Designing a minibinder against a bacterial resolvase/invertase-type recombinase

The target is a bacterial protein containing a resolvase/invertase-type recombinase catalytic domain. Its site is largely helical, with one stretch bearing L86, I90 and L94, another running from Q115 through L122 and W125, and loop residues such as L83 and T109 nearby. All structures and binding effects described here are inferred by computation, not observed in experiments.

Target sequence: MLHKKLRLIGYVRSGGTSLNVEEQKQKIAEYCTEHDHKLVRYSAVDEGMPGLGLHDSLEALKDYDGIIAIDLNRYVKHHEDRLVDLRPLIQKILHEKKVLIAIDEQFETQTAQGQHTALDLLQEWSDRESTIMPPIHEHTDTSNY

The starting binder has 71 residues and meets the site mainly through its first helix, supported by its second and fourth.

Starting sequence: SKEEFFQKLAFAVALFLASSTPEEVKEKKDRVLSILEKNKKNKRVREFREALKEGLGKGLDAAKEVVDKFL

Here is the predicted structure of the unmutated complex.
């Protein structure tokens, strides 16, 4: 189950979800209560796109155990290349041993549940591609650009 | 796209490493490598798997450096 009580900063960004700012805050607070985490504060709210609120949240991680948002999409600015934005976040989490929580993905790093979710994502994405793409045979296909 | 697909798999591996102790990584590394092997037709996945296998052999910190390089 949960191994430790975390001190978290809540990251909130409007847009790209059915939840408004206050609903996102409430969902984060409920999650923290439910999992016995301390929600220390929220970031400044970013409007529409990740910005100063995200930057300040990432700088604050040195003073907190982790960051929590309603989903991974909160951190994404480049909707057609989501990993451009997620890469710096994961690098920081990975090397600084901080916690990332994405409530809708049911993901919390540094836990058995987070590990299980990561393995399930790996398997799911592998299976989806294997089902869709032709096996083995490499077609030369200019539409891949 | 082939790059987007690679980045999804690499991201999932990064989350796995961030969620695991060295002992858990050792226990589950063959499962991770096997899933990547099933996708070896993708050049980036193939390159990542080979580097990750080498990094995992050295330890969790080395594996994390591999992921950092490829993400």
């Amino acid at each position: 189950m949960l191994h430790k009580k975390l001190r978290l900063i809540g990251y909130v960004r409007s847009g790209g979800t059915s939840l408004n700012v206050e609903e996102q805050k409430q969902k984060i607070a409920e999650y923290c209560t439910e999992h016995d985490h301390k929600l220390v504060r929220y970031s400044a709210v970013d409007e529409g796109m990740p910005g100063l609120g995200l930057h300040d949240s990432l700088e604050a991680l040195k003073d907190y155990d982790g960051i929590i948002a309603i989903d991974l999409n909160r951190y994404v600015k480049h909707h057609e290349d989501r990993l451009v934005d997620l890469r710096p976040l994961i690098q920081k989490i990975l090397h600084e041993k901080k916690v990332l929580i994405a409530i809708d993905e049911q993901f919390e790093t540094q836990t058995a549940q987070g590990q299980h979710t990561a393995l399930d994502l790996l398997q799911e994405w592998s299976d989806r591609e294997s089902t869709i793409m032709p096996p083995i045979h490499e077609h030369t296909d200019t539409s891949n650009y | 796209s082939k790059e987007e697909f690679f980045q999804k798999l690499a991201f999932a591996v990064a989350l796995f490493l961030a969620s695991s102790t060295p002992e858990e990584v050792k226990e589950k590394k063959d499962r991770v490598l096997s899933i990547l092997e099933k996708n070896k037709k993708n050049k980036r996945v193939r390159e990542f798997r080979e580097a990750l296998k080498e990094g995992l052999g050295k330890g969790l910190d080395a594996a994390k450096e591999v992921v950092d390089k490829f993400l």

Each round changes the working design, the best binder so far, and only a variant that ranks higher replaces it.

Round 1. Problem: Binder L17, in the first helix, only grazes target L94. What does changing L to F at position 17 do? Solution: The change is predicted to be harmless, with no clear gain, and is not kept. The ring also just brushes L94, which suggests that the extra bulk finds little to pack against.

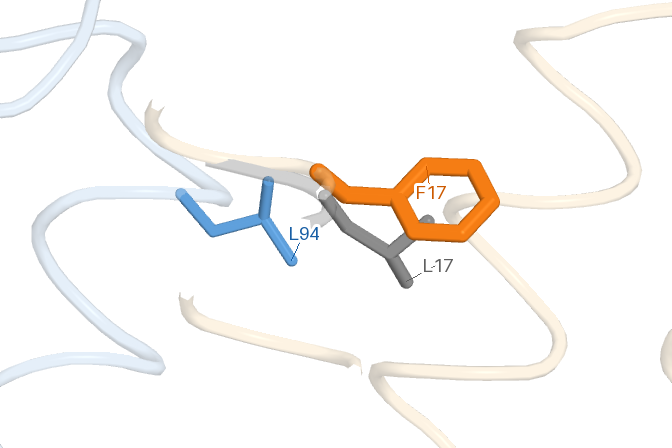
L to F at position 17 near target L94, with the old side chain gray, the new one orange and target residues blue. In every panel, a dashed line is a polar contact in that particular model; the text counts only contacts that most of the models share.

Round 2. Problem: Binder F11, in the first helix, rests against target L72, L83, L86, I90 and W125. How does F to T at position 11 fare? Solution: It is predicted to weaken binding, and the variant cannot be placed reliably on the target. Small, polar threonine probably cannot fill the hydrophobic space that the ring occupies.

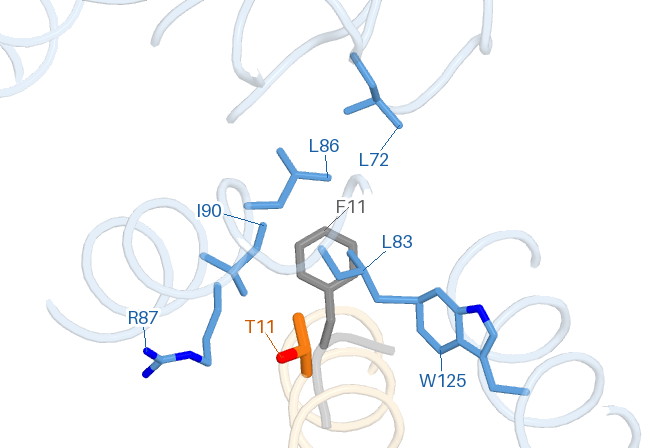
F to T at position 11, with target L72, L83, L86, I90 and W125.

Round 3. Problem: Binder S19 ends the first helix against target T109, G114 and Q115, while the binder's last residue, L71, touches target R87 and forms a backbone hydrogen bond with it. What follows from S to G at position 19 together with L to Y at position 71? Solution: The pair ranks lower, and its placement is uncertain. Glycine may loosen the helix end, or tyrosine may fit poorly, but their effects cannot be separated.

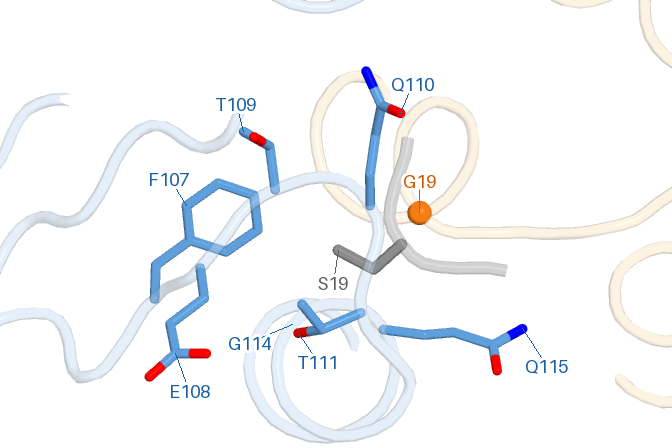
S to G at position 19, with target T109, Q110, G114 and Q115.

Round 4. Problem: Binder S19 still lies against target T109, G114 and Q115. What about S to T at position 19 alone? Solution: This is predicted to be very damaging, and no dependable binding arrangement emerges. Threonine keeps the hydroxyl but adds a methyl branch, for which there may be no room so close to the target's backbone.

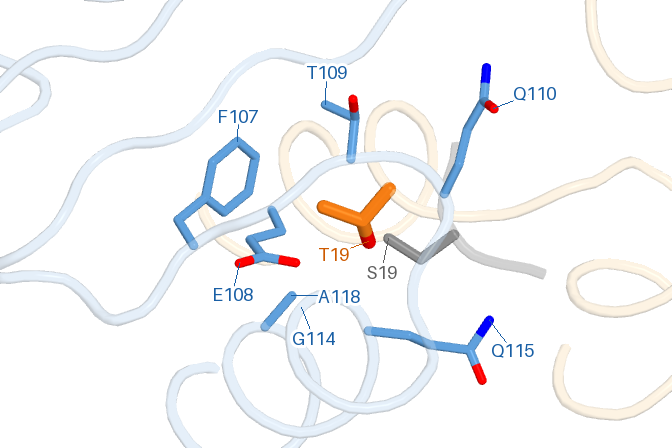
S to T at position 19, with target T109, G114, Q115 and A118.

Round 5. Problem: Binder K64, in the fourth helix, leans on target L94. What is the effect of K to M at position 64? Solution: The change is predicted to be harmful and leaves the complex poorly defined. Methionine might seem a natural partner for leucine, but lysine may suit this spot by offering both a carbon chain for packing and a charged tip for water.

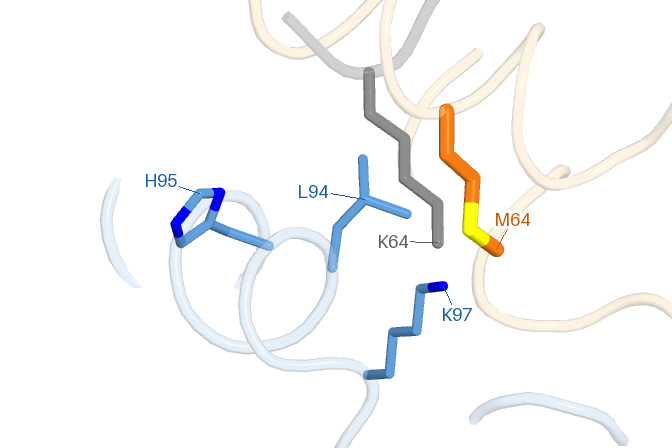
K to M at position 64, with target L94, H95 and K97.

Round 6. Problem: Binder K41 sits in a loop and has no lasting contact with the target. Does K to S at position 41 matter? Solution: The variant ranks lower, with no trustworthy placement. The contacts do not explain why.

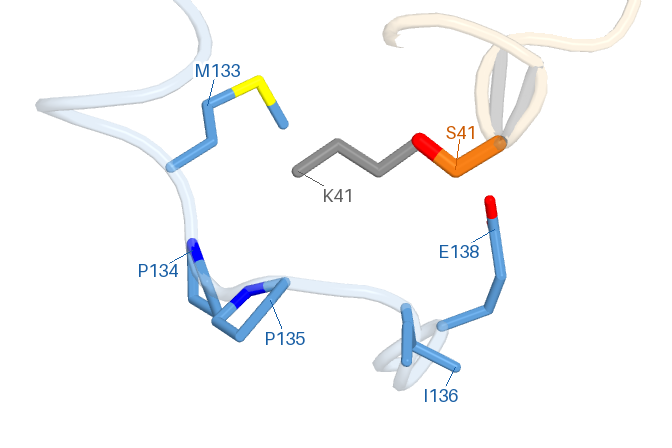
K to S at position 41, laid onto the earlier design's pose, with target M133, P134, P135, I136 and E138.

Round 7. Problem: Binder A12, in the first helix, sits against target L121, L122 and W125. What comes of A to F at position 12? Solution: Binding is predicted to weaken, and how the variant sits is unclear. The neighbors are hydrophobic, but alanine already reaches them, so a ring probably crowds the two helices apart.

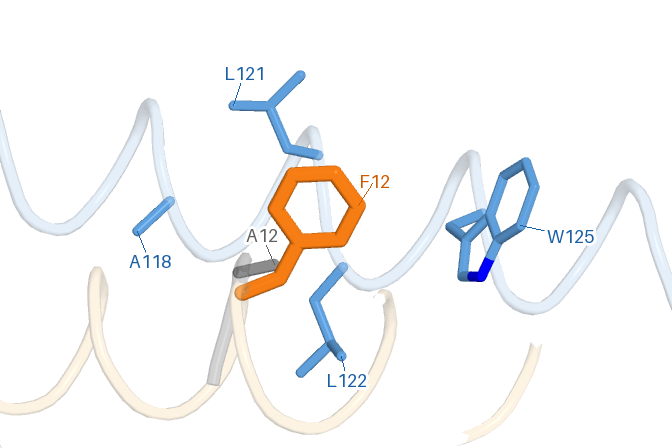
A to F at position 12, with target A118, L121, L122 and W125.

Round 8. Problem: Binder K2, at the start of the first helix, makes no consistent target contact. How does K to A at position 2 compare? Solution: It is predicted to be harmful, and the binder's position becomes doubtful. No direct contact accounts for this.

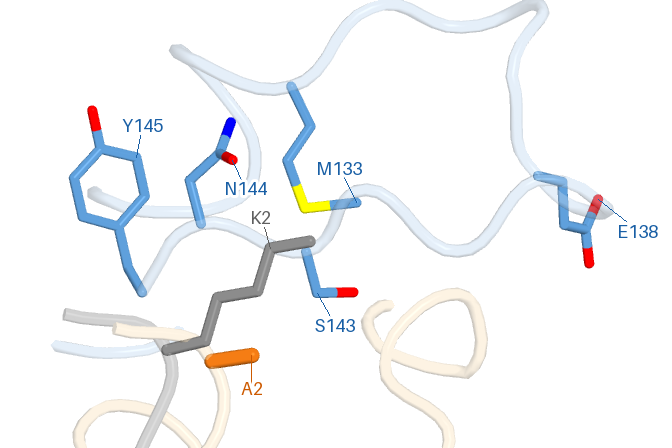
K to A at position 2, with target M133, E138 and Y145.

Round 9. Problem: Binder K41 has no stable target partner, while binder D68, in the fourth helix, hydrogen-bonds to target Q91 and lies against Q91 and H95. What happens with K to R at position 41 plus D to M at position 68? Solution: The pair is predicted to be helpful, and both changes enter the working design. R41 likewise holds no contact, whereas M68 gives up the side-chain hydrogen bond and settles against target L94 and H95. Binder A14 also gains contact with target I90. Added hydrophobic packing is a plausible reason, though neither change is tested alone.

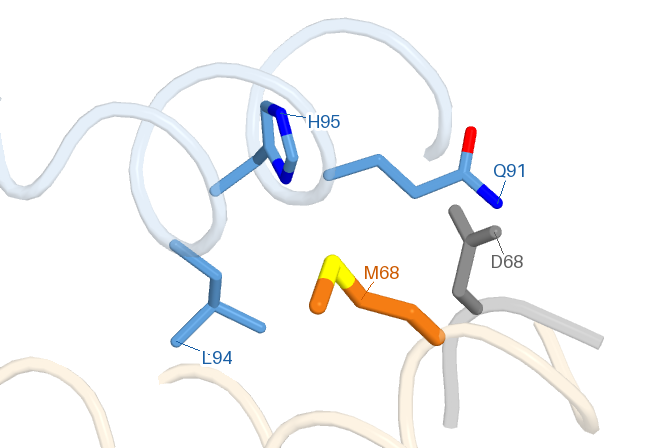
D to M at position 68, with target Q91, L94 and H95.

Round 10. Problem: Binder A14, in the first helix, now touches target I90. What does A to E at position 14 bring? Solution: The variant ranks far lower. Glutamate only skims target R87 and Q91, and binder L15, A18 and S19 each lose some packing. A larger, charged side chain seems ill suited to the close approach to I90.

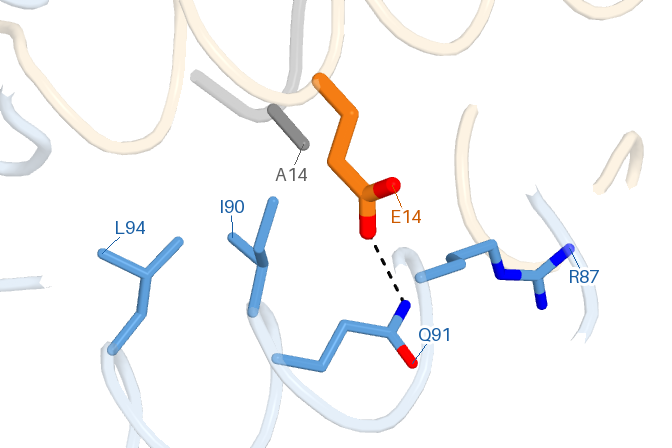
A to E at position 14, with target R87, I90, Q91 and L94.

Round 11. Problem: Binder L9, in the first helix, contacts target L122, W125 and S126. Where does L to M at position 9 leave the design? Solution: The change is predicted to be tolerated, ranking about level, so leucine stays. Methionine holds L122 and W125 but not S126, while other contacts shift both ways. Similar size and hydrophobicity probably let it do much the same job.

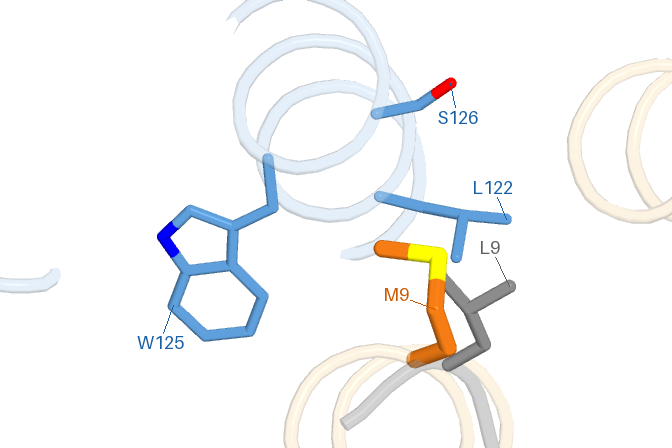
L to M at position 9, with target L122, W125 and S126.

Round 12. Problem: Binder R41 remains in its loop without a regular target contact. What does the charge reversal R to D at position 41 do? Solution: It is predicted to be advantageous and joins the working design. Aspartate makes no steady contact either. An effect on loop shape or overall charge is possible, but the contacts explain neither this result nor the earlier one with serine.

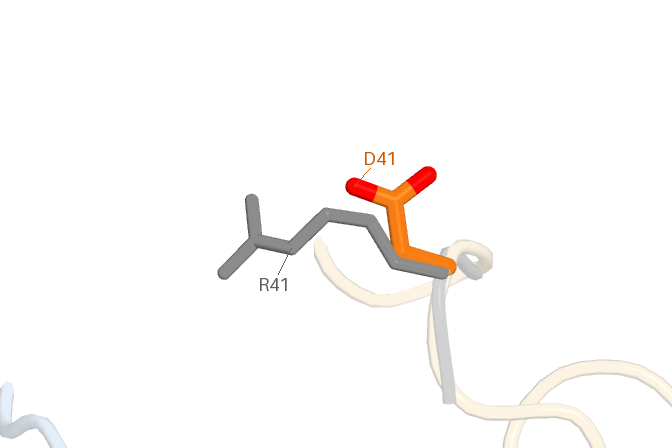
R to D at position 41, with no target residue close enough to be drawn.

Round 13. Problem: In the first helix, binder Q7 lightly touches target L83 and R87, while binder A18 meets target L94 and T109 and shares a backbone hydrogen bond with Q110. How do Q to H at position 7 and A to M at position 18 fare together? Solution: They rank lower. H7 stays marginal, and M18 additionally reaches target I90 and I93, but binder A14 and L15 lose touch with I90. Methionine may displace existing packing, though histidine could also contribute.

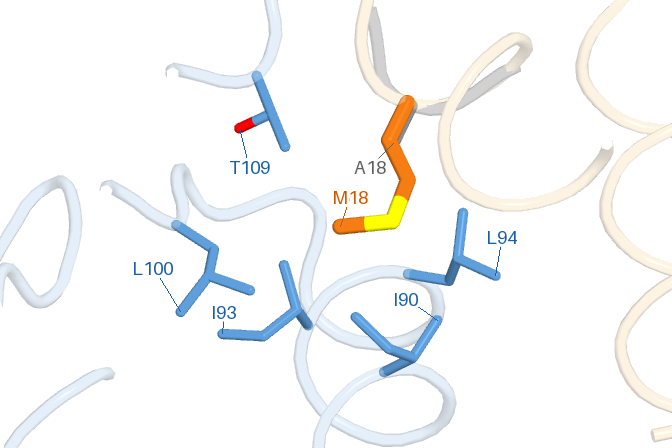
A to M at position 18, with target I90, I93, L94 and T109.

Round 14. Problem: Binder K8, in the first helix, lies against target L83, W125 and M133 and hydrogen-bonds to the backbone of T131. What results from K to E at position 8? Solution: Binding is predicted to weaken greatly, and no convincing complex forms in the model. Glutamate is shorter, cannot donate that hydrogen bond, and may be repelled by acidic target residues near W125.

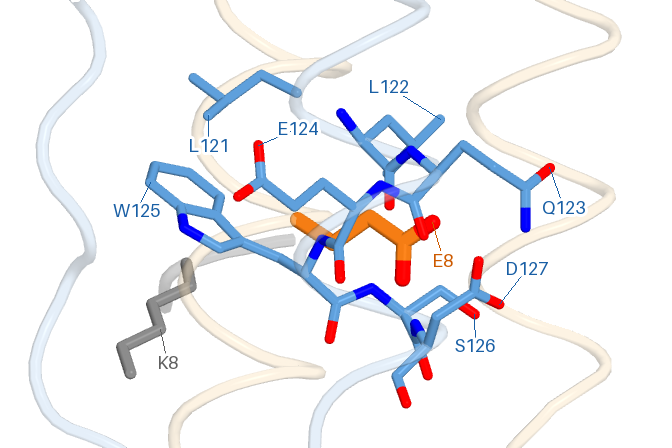
K to E at position 8, laid onto the earlier design's pose, with target E124, W125 and D127.

Round 15. Problem: Binder M68 rests on target L94 and H95, with a backbone hydrogen bond to Q91. What is the effect of M to Y at position 68? Solution: The design ranks much lower. Tyrosine contacts Q91 and H95 and hydrogen-bonds to the H95 backbone, but no longer packs against L94. The rigid ring may fit less well than flexible methionine, and the new hydrogen bond apparently does not compensate.

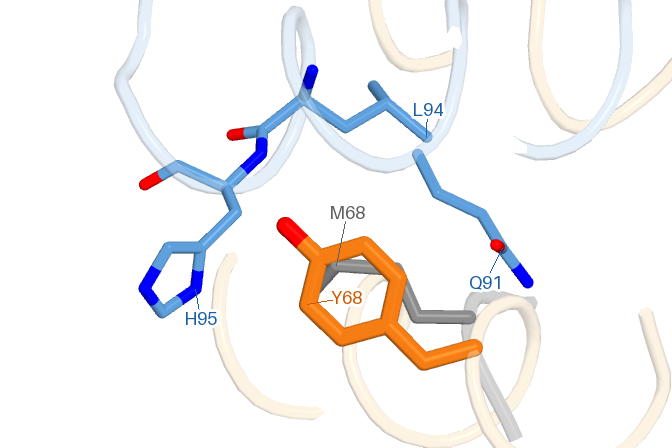
M to Y at position 68, with target Q91, L94 and H95.

Round 16. Problem: Binder E4, early in the first helix, lies near target D81, which is also negatively charged. What does E to L at position 4 do? Solution: It is predicted to strengthen binding greatly and is carried forward. L4 nestles against target H78, R82 and L83 and forms a backbone-to-backbone hydrogen bond with D81. Binder Q7 also engages R82 and L83. Removing the repulsion probably lets this target loop close around the hydrophobic side chain.

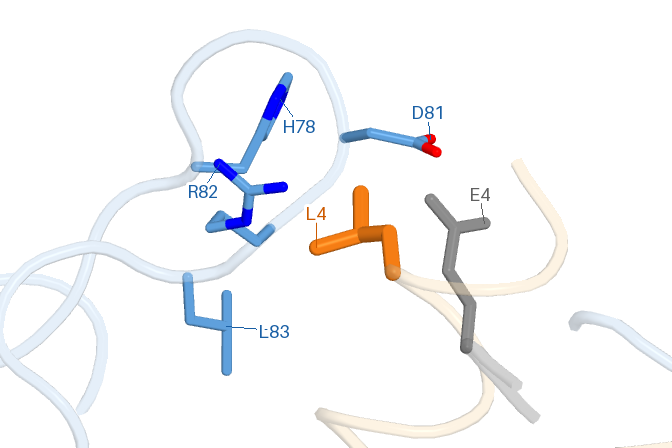
E to L at position 4, with target H78, D81, R82 and L83.

Round 17. Problem: Binder A14 still sits against target I90. How does A to T at position 14 turn out? Solution: The change is predicted to be strongly harmful. Threonine makes only glancing contact with target I90 and L94, and binder L4 loses its hold on H78, D81 and R82. Together with the glutamate result, this suggests that larger, polar side chains here disturb how the helix sits.

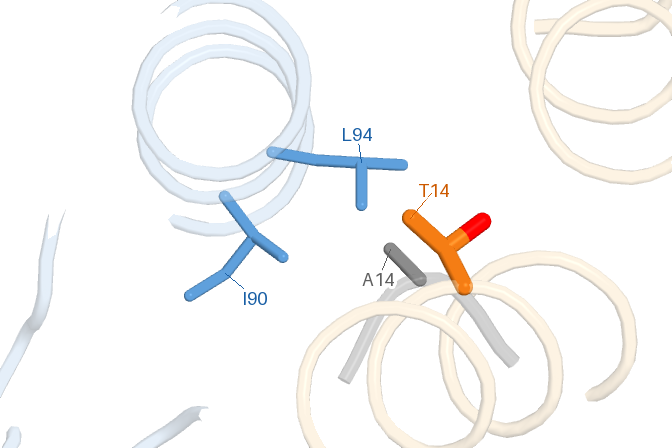
A to T at position 14, with target I90 and L94.

Round 18. Problem: Binder K8 lies along target W125, and binder S20, in the loop after the first helix, hydrogen-bonds to target Q115. What follows from K to R at position 8 with S to R at position 20? Solution: The pair ranks far lower and has no reliable placement. Arginine keeps the charge at position 8 but alters the shape, and at position 20 it may be too bulky beside Q115. Either change, or both, could be responsible.

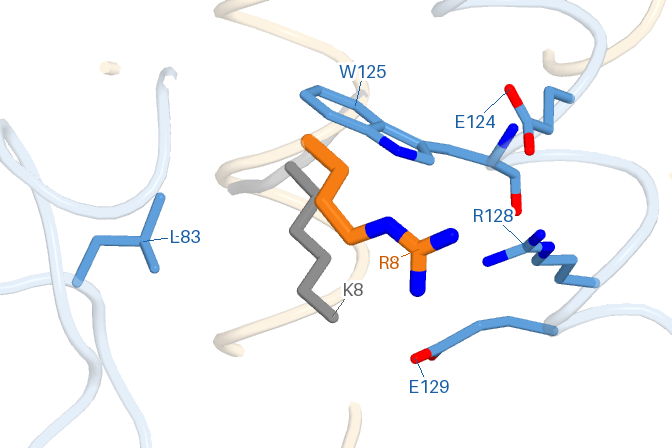
K to R at position 8, laid onto the earlier design's pose, with target E124, W125, R128 and E129.

The best design is the one from round 16, which ranks far higher than the start and has a confidently predicted interface. It differs by E to L at position 4, K to D at position 41 and D to M at position 68.

Final sequence: SKELFFQKLAFAVALFLASSTPEEVKEKKDRVLSILEKNKDNKRVREFREALKEGLGKGLDAAKEVVMKFL

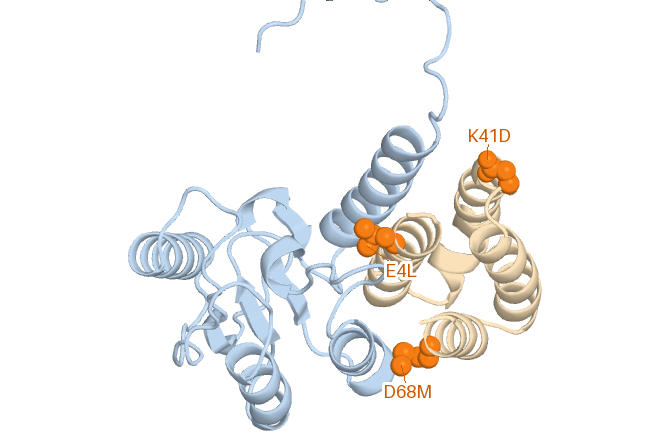
The whole final complex, with the target pale blue, the binder pale orange and side chains that differ from the start as orange spheres.

For this target, the predictions favor a first helix with hydrophobic side chains sized to their places: leucine at binder position 4 against the target's H78 to L83 loop, leucine or methionine at 9 against L122 and W125, and phenylalanine at 11 among L86, I90 and W125. They favor small residues where the helix comes close, with alanine at 12 and 14 and serine at 19, and lysine at 8 along target W125.

Around this core, binder S20, E24 and K28 hydrogen-bond to target Q115 in the model, though none is tested alone. The predictions prefer lysine at 64 and methionine at 68 near target L94 and H95, and, for reasons the contacts leave open, lysine at 2 and aspartate at 41. They argue against glutamate at 4, 8 or 14, added bulk at 12, 14 or 19, a small polar residue at 11, and tyrosine at 68.